Mutating a minibinder against a Rap1a domain protein from Afipia

The target is a Rap1a immunity protein domain-containing protein from Afipia sp. Root123D2, and the sequence used may be just one domain of it.

Target sequence: MPFIHREMVMNFKTTLSAALFVVFTTPAFAGFFDGNELHKKCSPDFREFALGYMAGITDKSIIDHSAFYAAWQATVDTNATTEARNKLQRNMSRASLAMGKFCMPDSVRLSQVLDVFCKYVSNNPESRHLNGAELFSKAMRAAWPCPVIE

The binder is a 68-residue minibinder, which starts as: GAKETLNKYADDIPDPDMRAEVKQLISDLLEQAKGDPKLFEILTNILILVVAYQSGHPVEEIAAAVAS

The two are predicted to dock like this:
């Protein structure tokens, strides 16, 4: 591009920095439901809605944890020593826990997931202002914590 | 560098126990990747995800700050 406006060329760094700042400061969408709304859905009148919500967020959470693990596994050097691989695996476990991983037993059914979530929201009214995904993560981790790998 | 930038964002993690764990994780992962540029890049990206999740900062904001 010809330098028709020299000040415009010299301001690209400033303009790019300002555009990056604006992009990074825009609020993220917080979700459709908070704990107050989901608490209402725990009544029998809204059971089908609540089961659908739990199924969707549970499936998404499980897929996200699998994707995180798979991305980590793709980086493992098969030629690394056993000690280095074990250390990386231990640190991957720590990173997964920091990403909100929970350890739900295979035998847990959807109705039990709903019961656990609704009990958590009922017992923790001080947290109902939080979005539904955050409350779900807290409820699942409280019910089914993962073992710490040494 | 990357460690200092990640720690700056980790300071915004509300839960003090998780804040301390994430800061230790930053130190441990980057030390494990010392001398291995490919592993360093990968573990830095993983740490950006962890810090974004826990601090509430957008992934792109932290990534841009780490790259600068």
């Amino acid at each position: 591009m010809p330098f028709i406006h020299r000040e415009m060329v010299m301001n690209f760094k400033t303009t790019l920095s300002a555009a990056l700042f604006v992009v990074f400061t825009t609020p993220a969408f917080a979700g459709f439901f908070d704990g107050n709304e989901l608490h209402k859905k725990c009544s029998p009148d809204f059971r089908e809605f609540a089961l659908g919500y739990m199924a969707g967020i549970t499936d998404k959470s499980i897929i996200d944890h699998s994707a995180f693990y798979a991305a980590w596994q793709a980086t493992v050097d098969t030629n690394a020593t056993t000690e280095a691989r074990n250390k990386l695996q231990r640190n991957m476990s720590r990173a997964s826990l920091a990403m909100g991983k929970f350890c739900m037993p295979d035998s847990v059914r959807l109705s039990q997931v709903l019961d656990v979530f609704c009990k958590y929201v009922s017992n923790n009214p001080e947290s109902r202002h939080l979005n539904g995904a955050e409350l779900f993560s807290k409820a699942m981790r409280a019910a089914w914590p993962c073992p710490v790998i040494e | 560098g990357a460690k200092e930038t990640l720690n700056k964002y980790a300071d915004d993690i509300p839960d003090p126990d998780m804040r301390a764990e994430v800061k230790q994780l930053i130190s441990d992962l980057l030390e494990q990747a010392k001398g291995d540029p490919k592993l360093f890049e990968i573990l830095t990206n993983i740490l950006i995800l962890v810090v974004a999740y826990q601090s509430g900062h957008p992934v792109e904001e932290i990534a841009a700050a780490v790259a600068s």

The site is a largely helical surface where the target's nonpolar F68, W72, L88, A95, A98 and M99 lie alongside the polar K87, N91 and R94. The binder meets it with helices 2 and 3. All structures and outcomes here come from computer prediction, not from laboratory measurement. Each design mutates the template, meaning the best binder so far, and is compared with it.

1. Is Q32Y likely to harm binding? No, it is likely neutral, and the template stays. Q32, on binder helix 2, rests against target K87 and L88 and forms hydrogen bonds with N91 and the backbone of A84. Tyrosine keeps all of this except the bond to N91, which suggests that bond is dispensable or offset by the ring's packing.

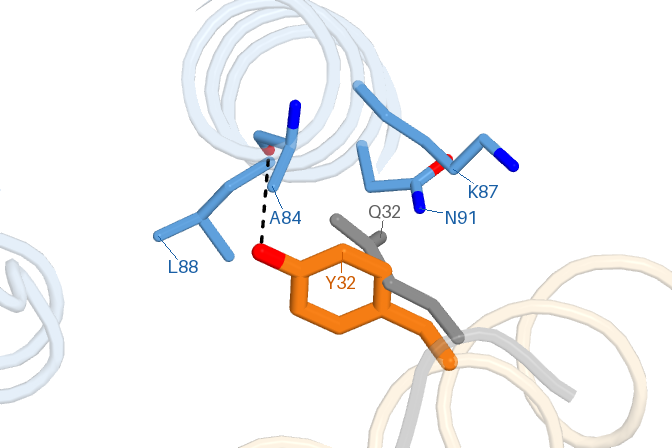
Q32Y near target A84, K87, L88 and N91, with the old side chain in gray, the new one in orange and target residues in blue. Only one of the repeated predictions is pictured each time, with dashes for its possible hydrogen bonds; the text goes by what most predictions agree on, which may be fewer bonds.

2. Which is predicted to bind more strongly, Q32W or the template? Neither; they look equivalent, so Q32 remains. Tryptophan gives up the glutamine's hydrogen bonds and lies against target K87, L88 and N91. The position seems to have room for a large ring, with little to gain from one.

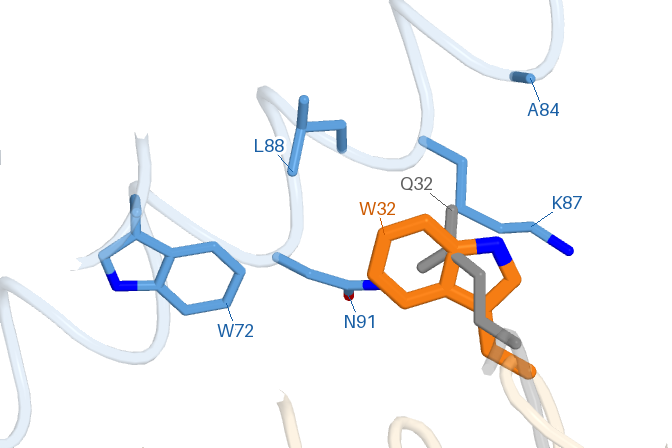
Q32W with target W72, A84, K87, L88 and N91.

3. True or false: with E61K, the binder is expected to bind less well than the template. False; it should bind about as well, and the template is unchanged. Position 61, on binder helix 4, makes no lasting contact with the target as either residue, which probably explains why reversing its charge matters so little in this pose.

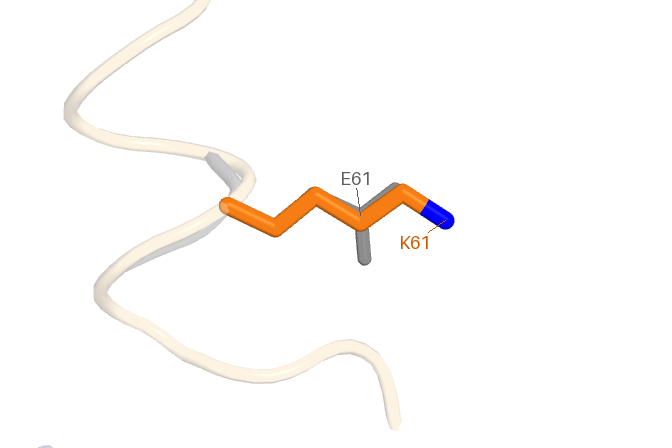
E61K, with no target residue close enough to be drawn.

4. How would you characterise the effect of L25F/Q54T on binding? It is predicted to be strongly unfavourable, and both mutations are dropped. In the template, L25 on binder helix 2 lies against target R94 and A95, while Q54 on helix 3 hydrogen-bonds to the backbone of target A98. The variant cannot be placed reliably on the target. The ring may be too bulky or the threonine too short, but the pair does not separate these possibilities.

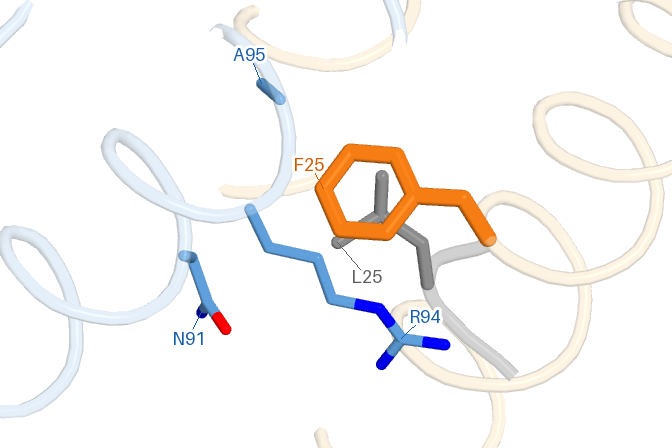
L25F with target N91, R94 and A95.

5. In which direction does L25Y shift affinity? Downward; predicted affinity falls sharply, so L25 stays. No dependable binding pose emerges, and this time position 25 alone is responsible. Leucine plausibly fits snugly against target A95 and the hydrocarbon stem of R94, in a space that suits neither a broad ring nor a polar tip.

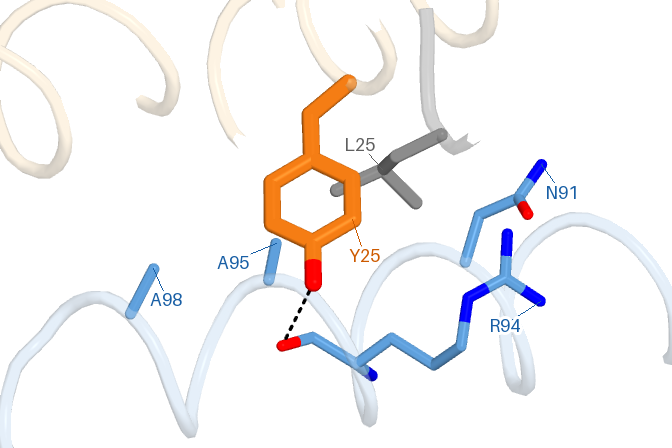
L25Y with target N91, R94, A95 and A98.

6. Is V22F/L25I likely to be harmful? Yes, likely very harmful, and the pair is discarded. V22, also on binder helix 2, only grazes target A98 in the template, and the variant's placement is uncertain. Phenylalanine adds bulk, while isoleucine branches closer to the backbone than leucine and may fit differently against target R94 and A95. Either could be the cause.

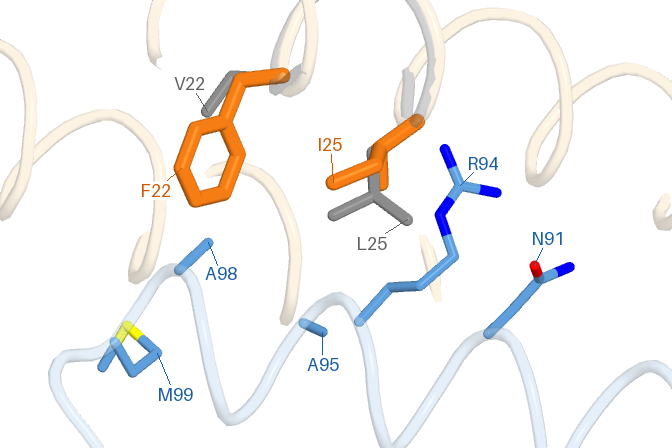
V22F/L25I with target N91, R94, A95, A98 and M99.

7. How does D28E rank against the template in predicted binding? They look level, and D28 is retained. Both acids form a salt bridge from binder helix 2 to target R94. Nearby, binder Q24 gains a hydrogen bond to R94 and binder L25 comes against target N91, while binder Q32 loses its bond to N91. With the charge preserved, either length appears to serve.

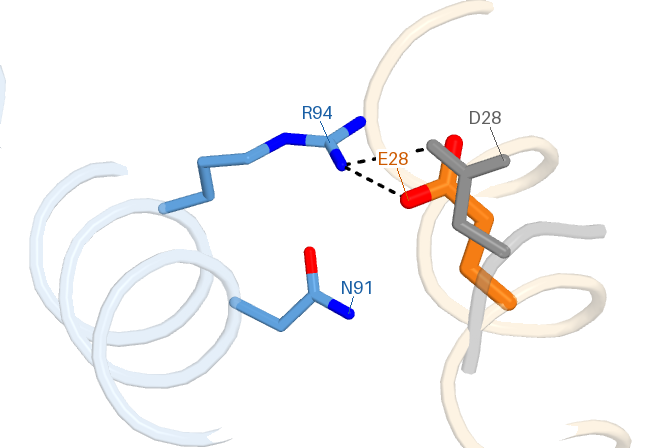
D28E with target N91 and R94.

8. True or false: L49V weakens predicted binding. False; it is essentially unchanged, and the template stands. Valine, on binder helix 3, touches target M99 just as leucine does, and the neighbouring V50 picks up contact with target F68. A smaller nonpolar side chain seems sufficient here.

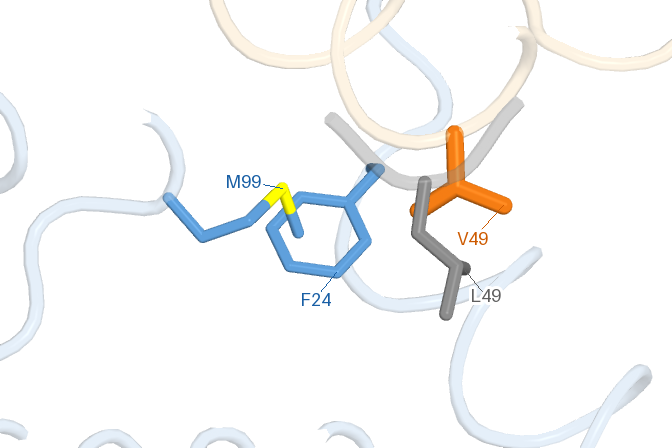
L49V with target F24 and M99.

9. What effect is L25K expected to have? A severely unfavourable one, so it is rejected. Leucine's contact with target R94 and A95 gives way to an unresolved binding pose. Lysine would bring a positive charge beside the arginine and remove a branched nonpolar surface, and both changes could hurt.

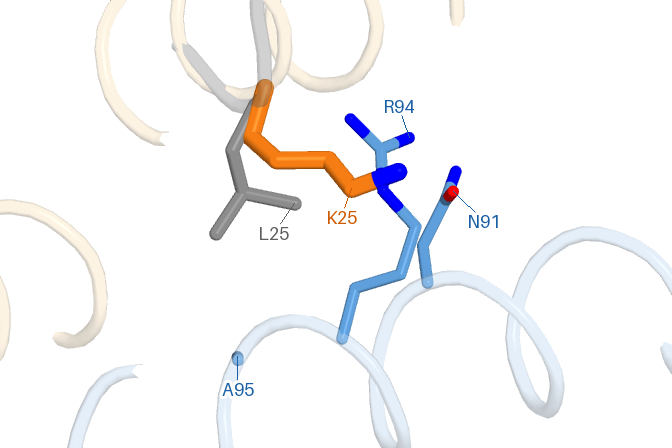
L25K with target N91, R94 and A95.

10. Which way does V22Y move affinity? Steeply downward, by prediction, and V22 is kept. Valine makes only marginal contact with target A98, yet with tyrosine the binder finds no convincing pose. That contact alone does not explain so large a loss. A ring may crowd the interface or disturb the binder's own helix packing, which could also apply to the phenylalanine in design 6.

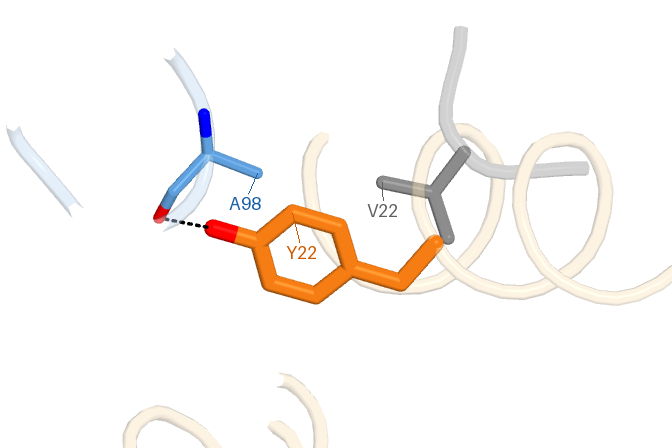
V22Y with target A98.

11. Is E21R likely to harm binding? Yes, it is likely harmful, though less drastically than V22Y, and it is not adopted. E21, on binder helix 2, forms a salt bridge with target R94, whereas arginine hardly reaches that residue. Replacing an attraction with like charges is the probable cost.

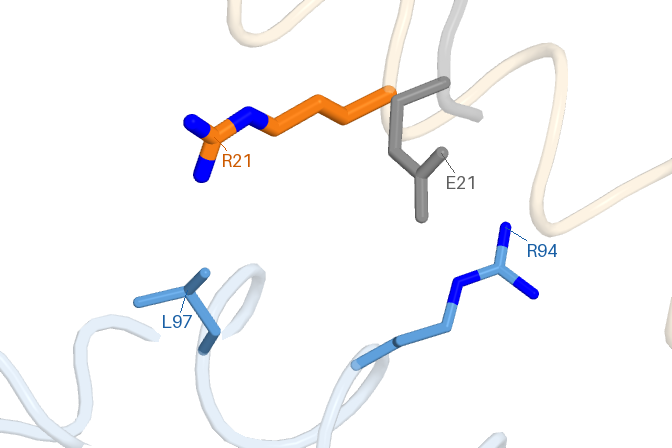
E21R with target R94 and L97.

12. Which should bind more strongly, L25D or the template? The template, by a wide predicted margin, so it stays. An acid might seem a natural partner for target R94, but the variant has no trustworthy pose. Since both charges fare badly at position 25, what matters is probably leucine's nonpolar fit against target R94 and A95.

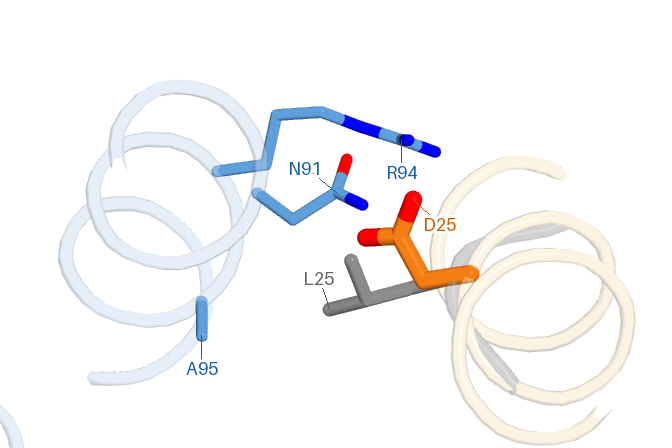
L25D with target N91, R94 and A95.

13. True or false: I42V is predicted to bind less well than the template. False; the two are about equal, and I42 remains. On binder helix 3, both residues rest against target T75. The methyl group that valine lacks apparently contributes little.

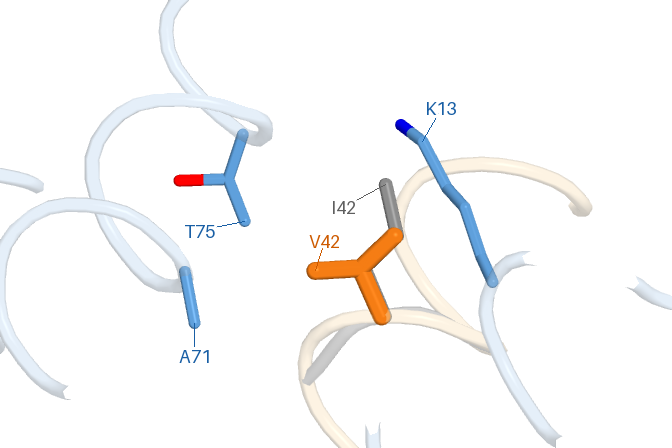
I42V with target K13, A71 and T75.

14. How would you describe the effect of L25E/E61V? Predicted binding suffers greatly, and neither mutation is carried forward. The variant has no well-defined position on the target. Suspicion falls on the loss of leucine beside target R94 and A95, since E61 has no steady partner in the template and tolerates lysine, but neither mutation is tested alone.

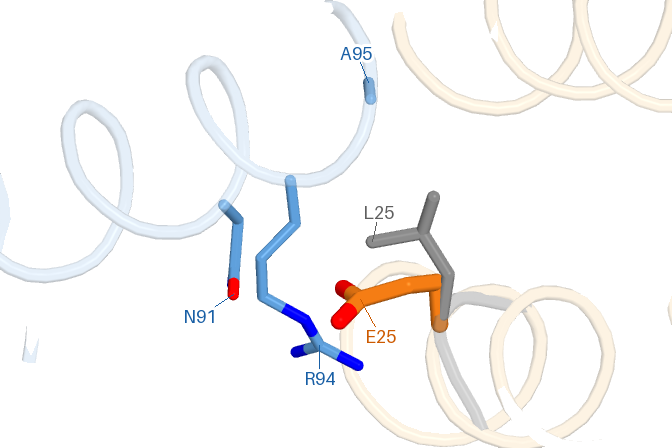
L25E with target N91, R94 and A95.

15. In which direction does M18R shift affinity? Upward; predicted affinity rises, and this design becomes the template. M18, on binder helix 2, lies against target A98. Arginine instead hydrogen-bonds to target S137 and the backbone of L97, and the whole binder shifts. Binder D15 now meets target L130 and forms a salt bridge with K138, while binder E21 loses its bridge to R94 and binder I42 leaves T75. The new polar contacts seem to outweigh these losses, as well as the like charge of target R141 close to R18.

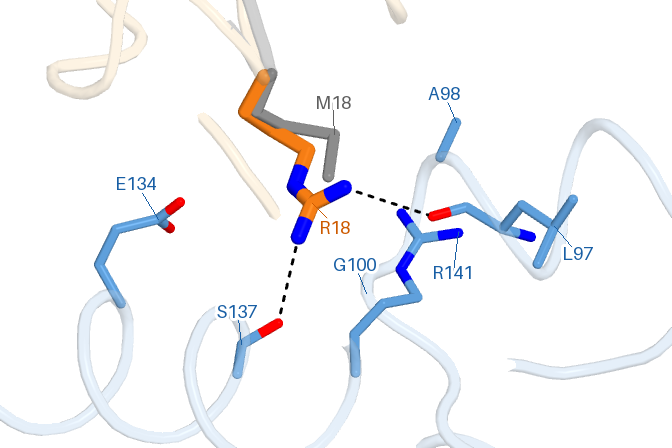
M18R with target L97, A98, G100, E134, S137 and R141.

16. Is I46M likely to be harmful? No, it is likely beneficial, and it joins M18R in the template. In the shifted pose, I46 on binder helix 3 only brushes target F68 and A95. Methionine settles against target W72, N91, M92 and A95. Its longer, flexible chain probably fills a mostly nonpolar hollow that isoleucine leaves partly empty.

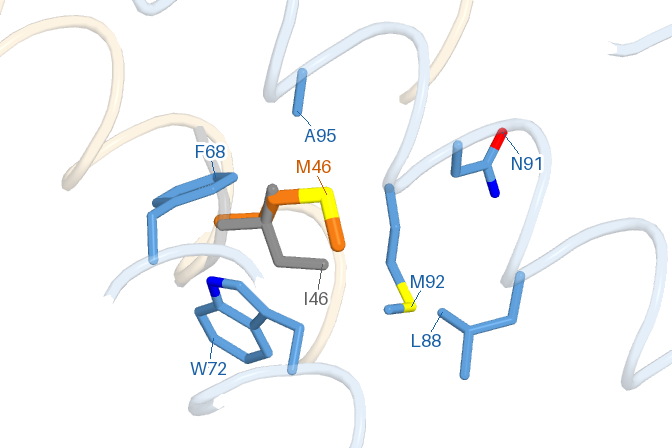
I46M with target F68, W72, L88, N91, M92 and A95.

17. How does Q32E rank against the template? Their predicted binding is equivalent, so Q32 stays. Glutamate, like glutamine, lies against target K87 and hydrogen-bonds to N91. No salt bridge appears despite the nearby lysine, and position 32 again looks tolerant.

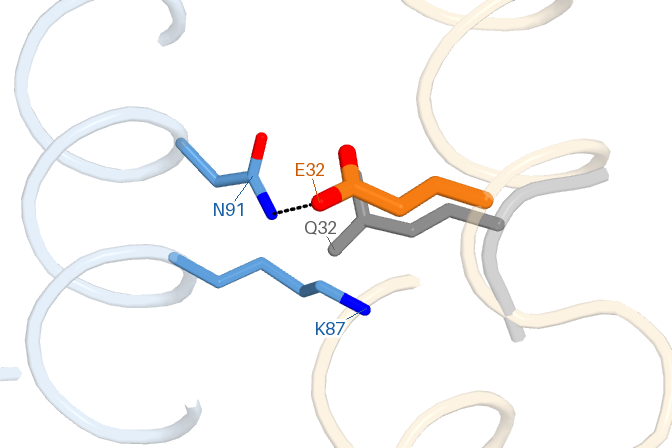
Q32E with target K87 and N91.

18. True or false: with L39D/L49E, the binder is expected to bind less well than the template. False; it is predicted to bind better, and both mutations are kept. On binder helix 3, L39 has no persistent target contact, whereas aspartate forms a salt bridge with target K87. Glutamate at 49 preserves leucine's contact with target F68 and W72 and adds a hydrogen bond to W72, presumably at the ring NH. Binder M46 also gains contact with F68. Either acid could help, and the credit cannot be divided between them.

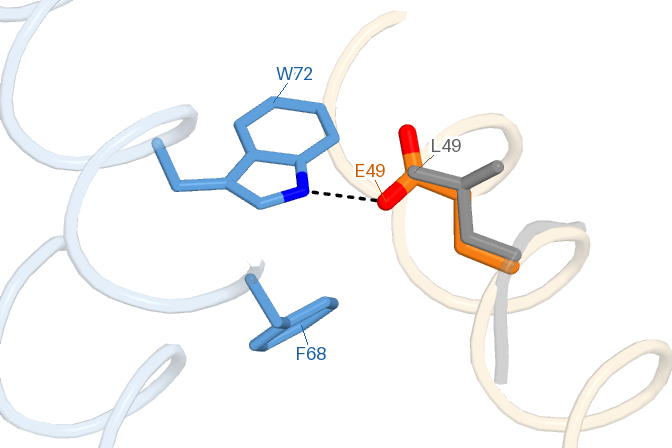
L49E with target F68 and W72.

The best design overall is M18R/L39D/I46M/L49E. Its predicted binding is far better than the starting binder's, and its interface is modelled with confidence.

Final sequence: GAKETLNKYADDIPDPDRRAEVKQLISDLLEQAKGDPKDFEILTNMLIEVVAYQSGHPVEEIAAAVAS

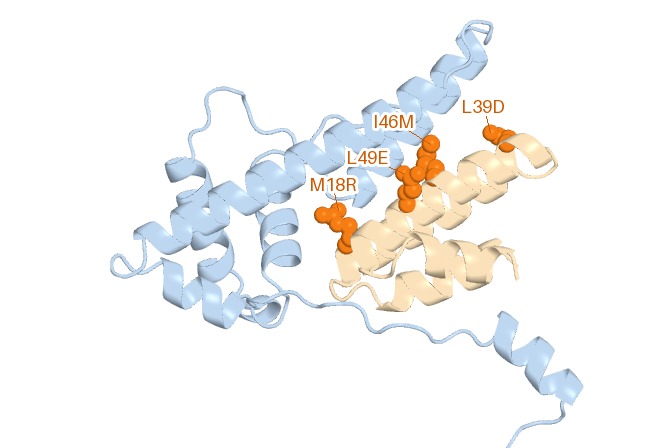
The final complex, with the target in pale blue, the binder in pale orange and the side chains that differ from the start as orange spheres.

The predictions favour a nonpolar centre on this target. Binder L25 lies against target R94 and A95, and every design that replaces it fares far worse. A long, flexible methionine suits binder position 46, among target F68, W72, M92 and A95. Binder V50 extends this patch toward target A98 and M99.

Around that centre, the predictions favour polar side chains with specific partners. Arginine at binder position 18 reaches target S137, and either acid at 28 pairs with target R94. The acids at 39 and 49, supported only as a pair, engage target K87 and W72. In the final model, binder D15 and D17 also bridge to target K138, and binder E21 to R141. At the other end, binder Q54 hydrogen-bonds to the backbone of target A98 and M99, and binder Y53 to D64. Binder E61, free in the starting pose, now contacts target T25 and T26, so its earlier tolerance may no longer hold.

Binder position 32 accepts varied side chains without predicted gain. The changes to avoid, judging from the starting pose, are a ring or either charge at 25, a bulky aromatic at 22, and a positive charge at 21.